Side chain replacements in a nanobody designed against a Flavobacterium TerB family protein

The starting design is a nanobody (VHH) modelled against a mostly helical face of a TerB family tellurite resistance protein from Flavobacterium. The target sequence may cover just one domain. All the structures and binding effects here are computed, and none is measured.

Target sequence: MFRKDYIVAQIEEMAKFMTKLLATLSGLAYDDAVETVLSVLAEKGLKIDDILEMNESDLIETIEQNQAFDSGNIEALARIFEVLGDKSGERKWYSKSLFLLDHINTSERIFSSDRNTNINRLKSRL

Starting nanobody: DVQLVESGGGLVQPGGSLRLSCAASESLSSIKVMAWYRQGPGEQRELVAVIVADGTAFYADSVKGRFTISRDNAKNMVYLLMSNLRPEDTAVYYCNRGRRGPWGQGTQVTVSS

Predicted structure:
């Protein structure tokens, strides 16, 4: 039995979950959106009762405990945080989104022009 | 505040089914997100399922494929259809608008042979 097939399946299921969650948020006001995100992320191992109060190093440590969070799923989470920022105007959401994207750049050796475009957009909102 | 009253719990054998109901005191058409939670003996309250006004639903991994959340905005009702119940589903079940209390008394589900 090969552990790699199990991990790939977990990554794919998380990607489907993130896509579904992101699509759902477009129709929600901030309070409903943030409560949905916090509730469903707790079930994915992100036991974050107040993401805005959690420092970035604790956030990334929590994310990396879950093998389903590859770079693509971390980018999806960054996008979810950006959407919450757009709904609330809370700059801390944009800061956490930016931190996740910067983390991917630091940990990967592959350039992504889309990720850099997203980083620049987030910086303009800070 | 919306008052939410849970009902439909009971004693059931493993593999059985139950449908829980959540009656809202006000119109659900303005309430975009509703959820079911549960709290087992000595455990913290945990999410079971979320339903958004457009019908989109999310489920805890432990109940996925066995439970179905639904809502009827005309009747101001939210439902949780539980199938293939297991002893570990034994808990008090609560409905709420996300995690933002206050919580009602809930409805007891006991799965035992």
């Amino acid at each position: 039995m090969f552990r790699k097939d199990y991990i790939v399946a977990q990554i794919e299921e998380m990607a489907k979950f993130m896509t579904k969650l992101l699509a759902t948020l477009s129709g929600l006001a901030y309070d409903d959106a943030v409560e949905t995100v916090l509730s469903v992320l707790a079930e994915k191992g992100l036991k974050i009762d107040d993401i805005l109060e959690m420092n970035e190093s604790d956030l990334i440590e929590t994310i990396e405990q879950n093998q389903a969070f590859d770079s693509g799923n971390i980018e999806a989470l960054a996008r979810i945080f950006e959407v919450l920022g757009d709904k609330s105007g809370e700059r801390k959401w944009y800061s956490k989104s930016l931190f996740l994207l910067d983390h991917i750049n630091t940990s990967e050796r592959i350039f992504s022009s889309d990720r850099n475009t997203n980083i620049n957009r987030l910086k303009s909102r800070l | 505040d919306v008052q939410l009253v849970e009902s439909g719990g009971g004693l059931v054998q493993p593999g059985g089914s139950l449908r829980l109901s959540c009656a809202a005191s006000e119109s659900l058409s303005s309430i975009k997100v509703m959820a079911w939670y549960r709290q087992g003996p000595g455990e913290q309250r945990e999410l079971v399922a979320v339903i958004v006004a457009d019908g989109t639903a999310f489920y805890a991994d432990s109940v996925k494929g066995r439970f179905t959340i639904s809502r009827d905005n005309a009747k101001n009702m939210v439902y949780l259809l539980m199938s293939n119940l297991r002893p570990e589903d034994t808990a008090v079940y609560y409905c709420n608008r996300g995690r933002r209390g206050p919580w009602g008394q809930g409805t007891q589900v006991t799965v035992s042979s």

Numbering runs sequentially along each chain and follows no antibody scheme. The nanobody's CDR2 lies against the target's F17, K20, L21, T24 and V40, while CDR1 meets L28 and D32, and CDR3 reaches E35, L38 and D49. The framework joins in too: its Y37 hydrogen bonds to target S39, its L47 rests against S39 and V40, and its D61 forms a salt bridge with K44. Every replacement below is in the nanobody and is made on the best design so far.

The first step is V to I at position 33, in CDR1, where the valine touches target L28 and D32. This makes for a worse predicted binder, so valine stays. The isoleucine meets E35 instead, which suggests that the extra carbon shifts the side chain off its original seat.

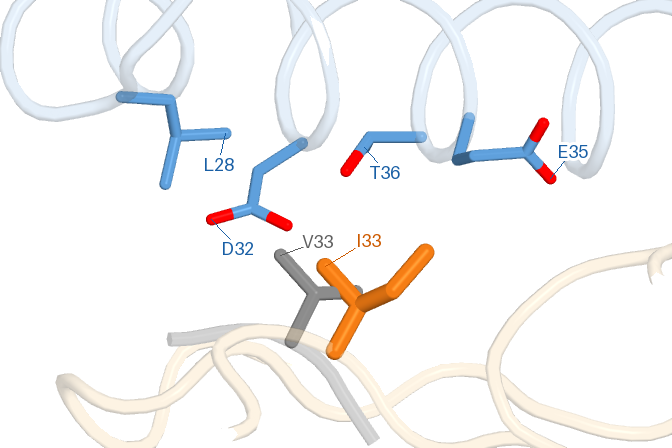
V to I at position 33 beside target L28, D32, E35 and T36, with the old side chain gray, the new one orange and target residues blue, as in the other close-ups. Each close-up shows one of several predicted models, with close polar atoms joined by dashes; the text goes by what most predictions agree on, which may be fewer bonds.

Next is V to Q at position 52, in CDR2, where the valine rests against target T24. The variant is expected to grip far less firmly, and it is dropped. No reliable bound arrangement emerges, so I can only infer that a longer, polar side chain suits this spot poorly.

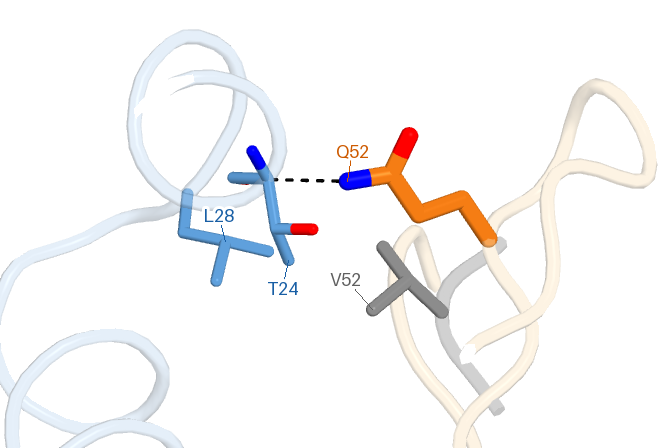
V to Q at position 52, with target T24 and L28.

The next step combines A to F at position 57, F to W at position 58 and R to H at position 99. The backbone of A57 hydrogen bonds to target K20, and F58 nestles among F17, K20, L21, T24 and V40. R99 bonds to E35 through its backbone, touches L38 and pairs with D49. The predicted verdict is a loss, and none is kept. Positions 57 and 58 hold their contacts and H99 adds a hydrogen bond to E35, but the D49 salt bridge disappears and nanobody T56 leaves K20. The blame can't be assigned to any single replacement.

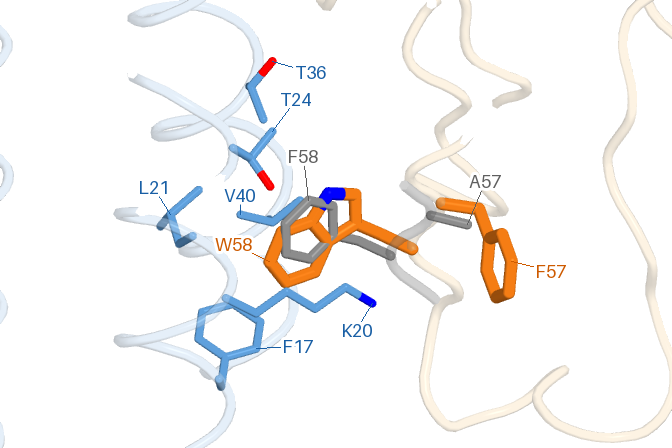
F to W at position 58 and A to F at position 57, with target F17, K20, L21, T24, T36 and V40.

Now comes V to L at position 52, again replacing the valine against target T24. This makes for a far worse binder in the prediction, so it is discarded. Leucine still touches T24, while nanobody T56 moves from K20 to T24. Since glutamine also fares badly, greasiness alone seems insufficient, and the compact shape of valine probably matters.

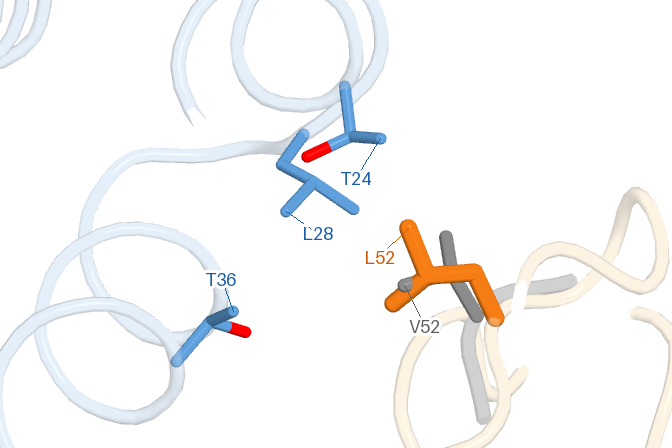
V to L at position 52, with target T24, L28 and T36.

Then V to T at position 33, V to W at position 52 and F to H at position 58 go in together. The old residues touch target L28 and D32, T24, and the patch around F17 and L21, respectively. The computed grip is far weaker, and all are rejected. The model can't place this variant with confidence. A bulky tryptophan at 52 is a plausible suspect, but it isn't tested alone.

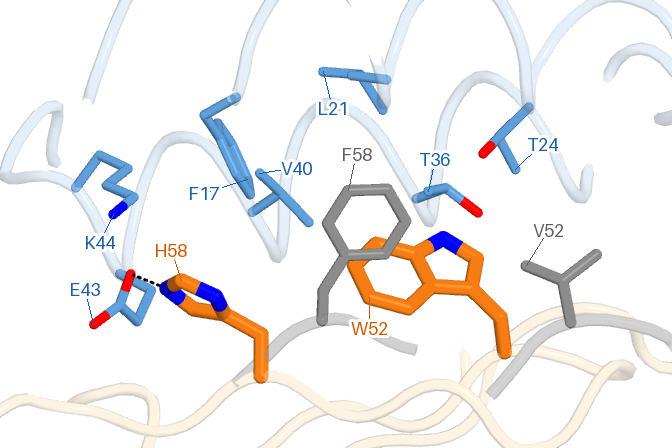
F to H at position 58 and V to W at position 52, with target F17, L21, T24, T36, V40, E43 and K44.

The following step is F to Y at position 58, adding a hydroxyl to the ring that sits among target F17, K20, L21, T24 and V40. The prediction calls it a loss, so phenylalanine stays. Tyrosine keeps those neighbors and even hydrogen bonds to T24 and the backbone of K20, but nanobody T56 loses K20 and R99 loses L38. A buried hydroxyl has to give up water and find room, which may cost more than its bonds repay.

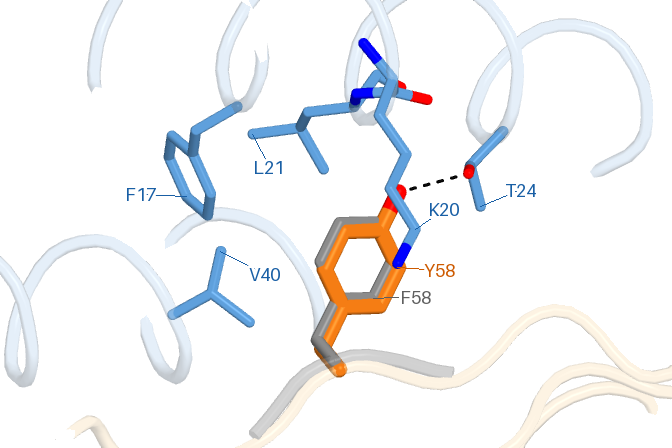
F to Y at position 58, with target F17, K20, L21, T24 and V40.

F to H at position 58 now replaces that same well-surrounded ring on its own. It makes for a far worse predicted binder and isn't kept. No dependable complex comes out. Histidine is smaller and more polar, so both this and the tyrosine result suggest that the patch prefers a purely hydrocarbon ring.

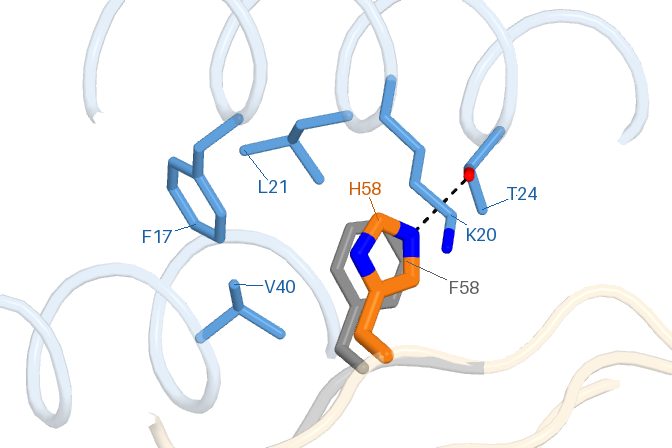
F to H at position 58, with target F17, K20, L21, T24 and V40.

Over in CDR3, R to L at position 100 removes an arginine that leans on target E35. The variant is predicted to hold about as firmly as the best design so far, which stays unchanged. Leucine only grazes E35, so the arginine apparently contributes little at this stage.

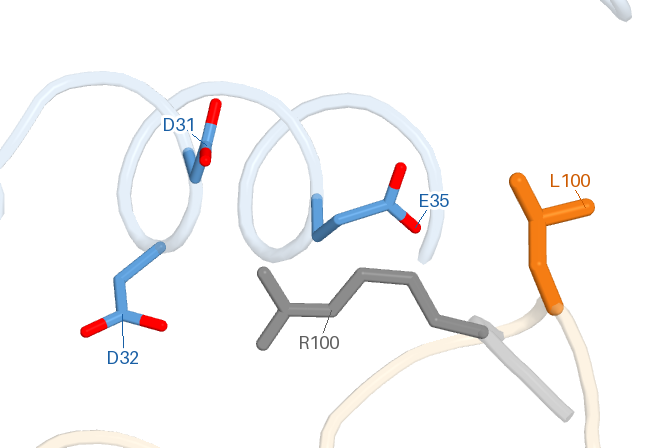
R to L at position 100, with target D31, D32 and E35.

The next step joins V to I at position 33, A to I at position 57 and R to T at position 99. V33 touches target L28 and D32, A57 bonds to K20 through its backbone, and R99 engages E35, L38 and D49. The computed verdict is a gain, and all three carry forward. I33 meets E35, and I57 keeps the backbone bond. T99 gives up L38 and D49 but hydrogen bonds to E35 through both backbone and side chain. Elsewhere, nanobody K32 reaches target D32, V52 moves from T24 to L28, and D54 hydrogen bonds to T24. The loops seem to settle differently, and no one replacement can claim the credit, especially as I33 alone was unfavorable.

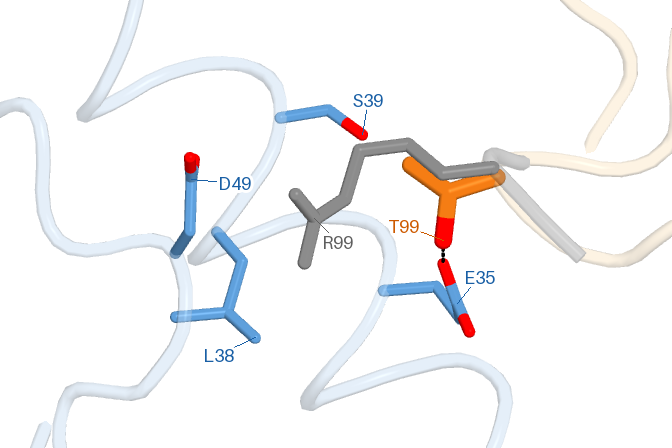
R to T at position 99, with target E35, L38, S39 and D49.

T to R at position 99 then puts the arginine back in place of the threonine bonded to target E35. Predicted binding is about unchanged, and T99 stays. Arginine keeps the backbone bond without regaining D49, and nanobody I33 picks up D32. The previous gain therefore doesn't seem to need threonine, which points toward position 57, perhaps in partnership with 33.

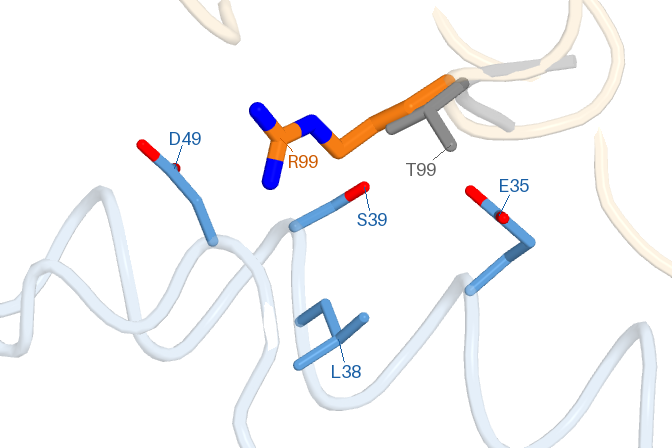
T to R at position 99, with target E35, L38, S39 and D49.

Next is G to E at position 101, a CDR3 glycine with no lasting target contact. The modelled grip is firmer, and this becomes the best design so far. The glutamate doesn't engage the target either, but neighboring R100 gains a hydrogen bond to the backbone of target D31. Replacing a flexible glycine may steady the loop and help aim that arginine.

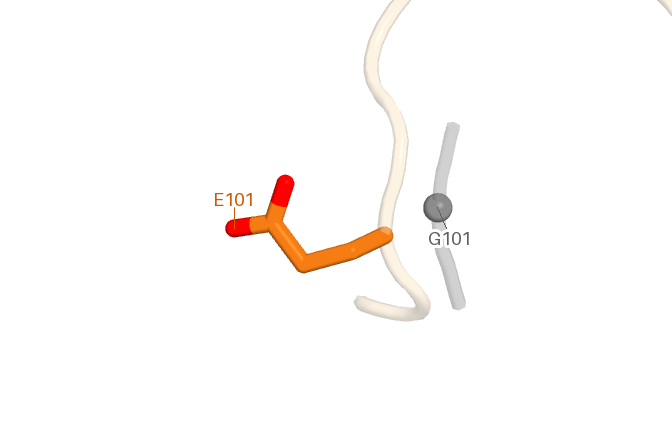
G to E at position 101, with no target residue close enough to draw.

Another step combines V to W at position 52, F to P at position 58 and G to V at position 98. V52 now touches target L28, F58 fills its usual patch, and G98 just brushes E35 and S39. The predicted verdict is a heavy loss, so none survives. There is no trustworthy pose to inspect. Losing the ring at 58 or adding bulk at either other position could each be responsible.

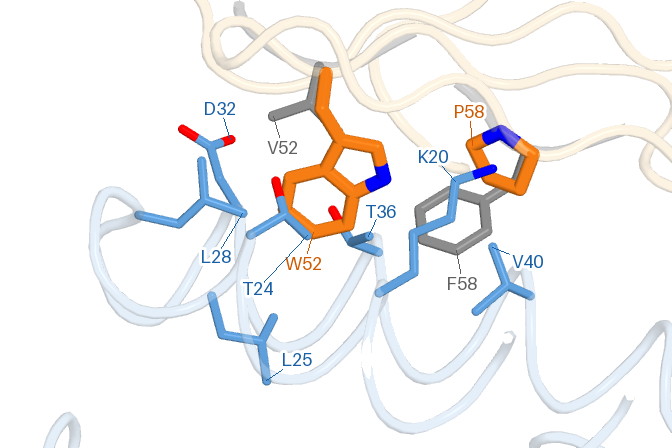
F to P at position 58 and V to W at position 52, laid onto the earlier design's pose, with target K20, T24, L25, L28, D32, T36 and V40.

I to H at position 33 replaces a side chain that by now spans target L28, D32 and E35. It makes for a far worse computed binder, and isoleucine stays. Histidine keeps D32 and hydrogen bonds to T36 but abandons L28 and E35, while nanobody R100 loses D31 and E35. The rigid polar ring likely fits badly enough to disturb CDR3.

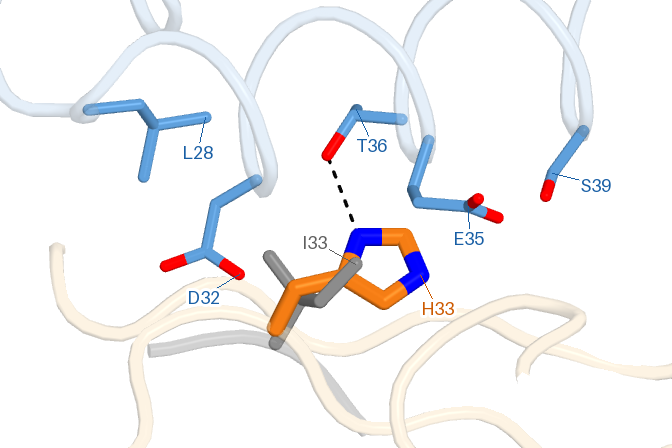
I to H at position 33, with target L28, D32, E35, T36 and S39.

I to V at position 57 trims a residue whose backbone bonds to target K20. The variant is expected to grip about as firmly, so I57 remains. The backbone bond persists, though nanobody T56 loses a hydrogen bond to T24. Both side chains branch at the beta carbon, so any benefit here may come from shaping the backbone.

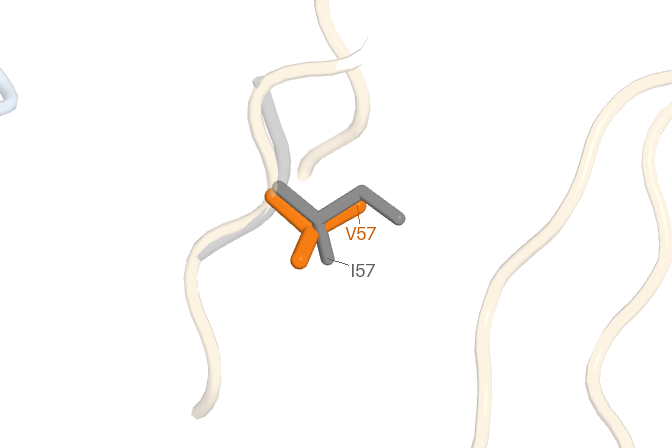
I to V at position 57, with no target residue close enough to draw.

G to V at position 98 now goes in alone, where the glycine skims target E35 and S39. The prediction is a large loss, and glycine stays. Valine presses against E35, but nanobody R100 loses D31 and E35, and V52 loses L28. Probably there is too little room, and the added side chain pushes the surfaces apart.

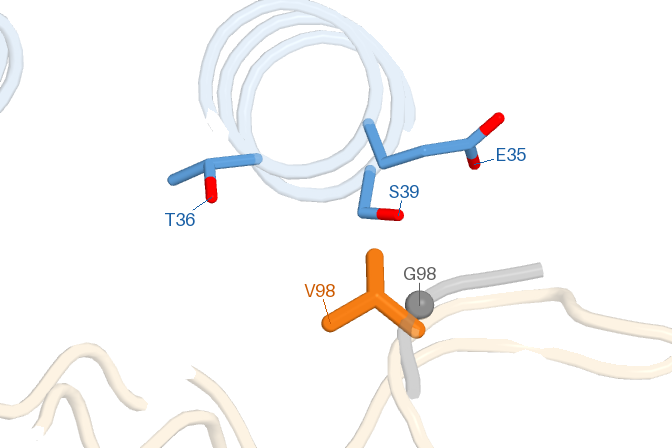
G to V at position 98, with target E35, T36 and S39.

R to E at position 97 reverses the charge of a CDR3 residue only lightly touching target E35. The result is a far worse predicted binder, which is set aside. The model finds no convincing placement. That slight contact doesn't explain the loss, but repulsion from the target's acidic D31, D32 and E35 could, as could a change in loop shape.

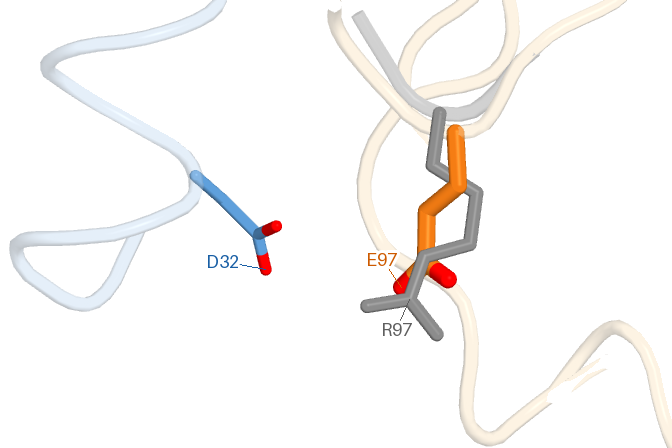
R to E at position 97, laid onto the earlier design's pose, with target D32.

Then come I to D at position 33, G to S at position 98 and R to M at position 100. I33 touches target L28, D32 and E35, and G98 brushes E35 and S39. R100 bonds to the D31 backbone, forms a salt bridge with D32 and leans on E35. The computed hold is far weaker, so all are dropped, and the bound arrangement is uncertain. Adding an acid and removing a base beside an acidic surface looks unfavorable, though the effects can't be separated.

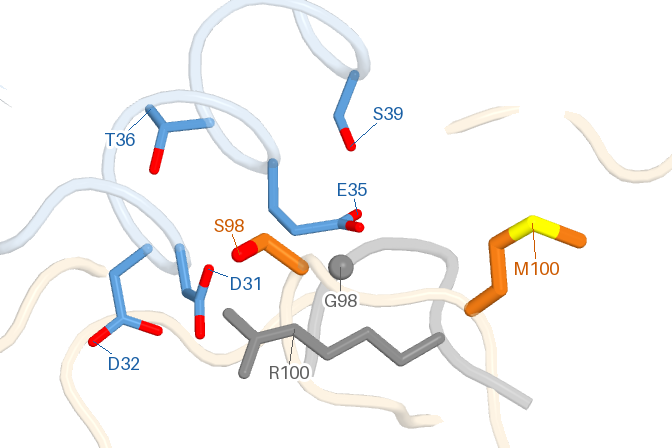
R to M at position 100 and G to S at position 98, laid onto the earlier design's pose, with target D31, D32, E35, T36 and S39.

The next step makes S to A at position 29 and S to R at position 30, both in CDR1, along with E to T at position 101. None of the old residues consistently touches the target. The predicted verdict is a loss, and nothing is kept. The new residues stay clear of the target too, yet nanobody R100 loses D31 and E35. That fits a supporting role for E101, although the CDR1 replacements may contribute.

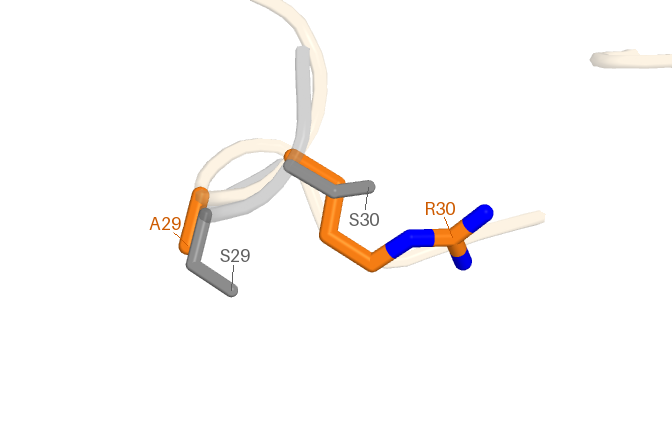
S to A at position 29 and S to R at position 30, with no target residue close enough to draw.

The best design overall carries V to I at position 33, A to I at position 57, R to T at position 99 and G to E at position 101. It is predicted to bind far better than the start, with a confidently modelled interface.

Final nanobody: DVQLVESGGGLVQPGGSLRLSCAASESLSSIKIMAWYRQGPGEQRELVAVIVADGTIFYADSVKGRFTISRDNAKNMVYLLMSNLRPEDTAVYYCNRGTREPWGQGTQVTVSS

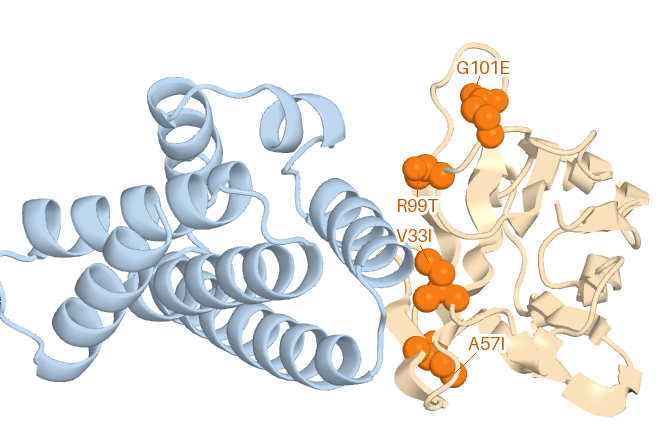
The whole final complex, with the target pale blue, the nanobody pale orange and side chains that differ from the start as orange spheres.

So what does this target want? The predictions favor phenylalanine at nanobody position 58, seated among target F17, K20, L21, T24 and V40. Beside it they favor compact valine at 52 and isoleucine or valine at 57, whose backbone bonds to K20. Isoleucine at 33 serves against L28, D32 and E35, but only in company with other replacements. Nanobody K32, D54 and T56 and framework Y37, L47 and D61 add contacts that these steps leave untested.

Facing the target's acidic D31, D32 and E35, the predictions favor keeping arginine at 97 and glycine at 98. Position 99 accepts threonine or arginine, each bonding to E35 through its backbone, and R100 makes its fullest contacts with glutamate at 101 behind it. The things to avoid are polar rings at 33 and 58, longer side chains at 52, bulk at 98 and negative charge at 97. A new hydrogen bond is a poor guide here when it comes at the expense of the surrounding fit.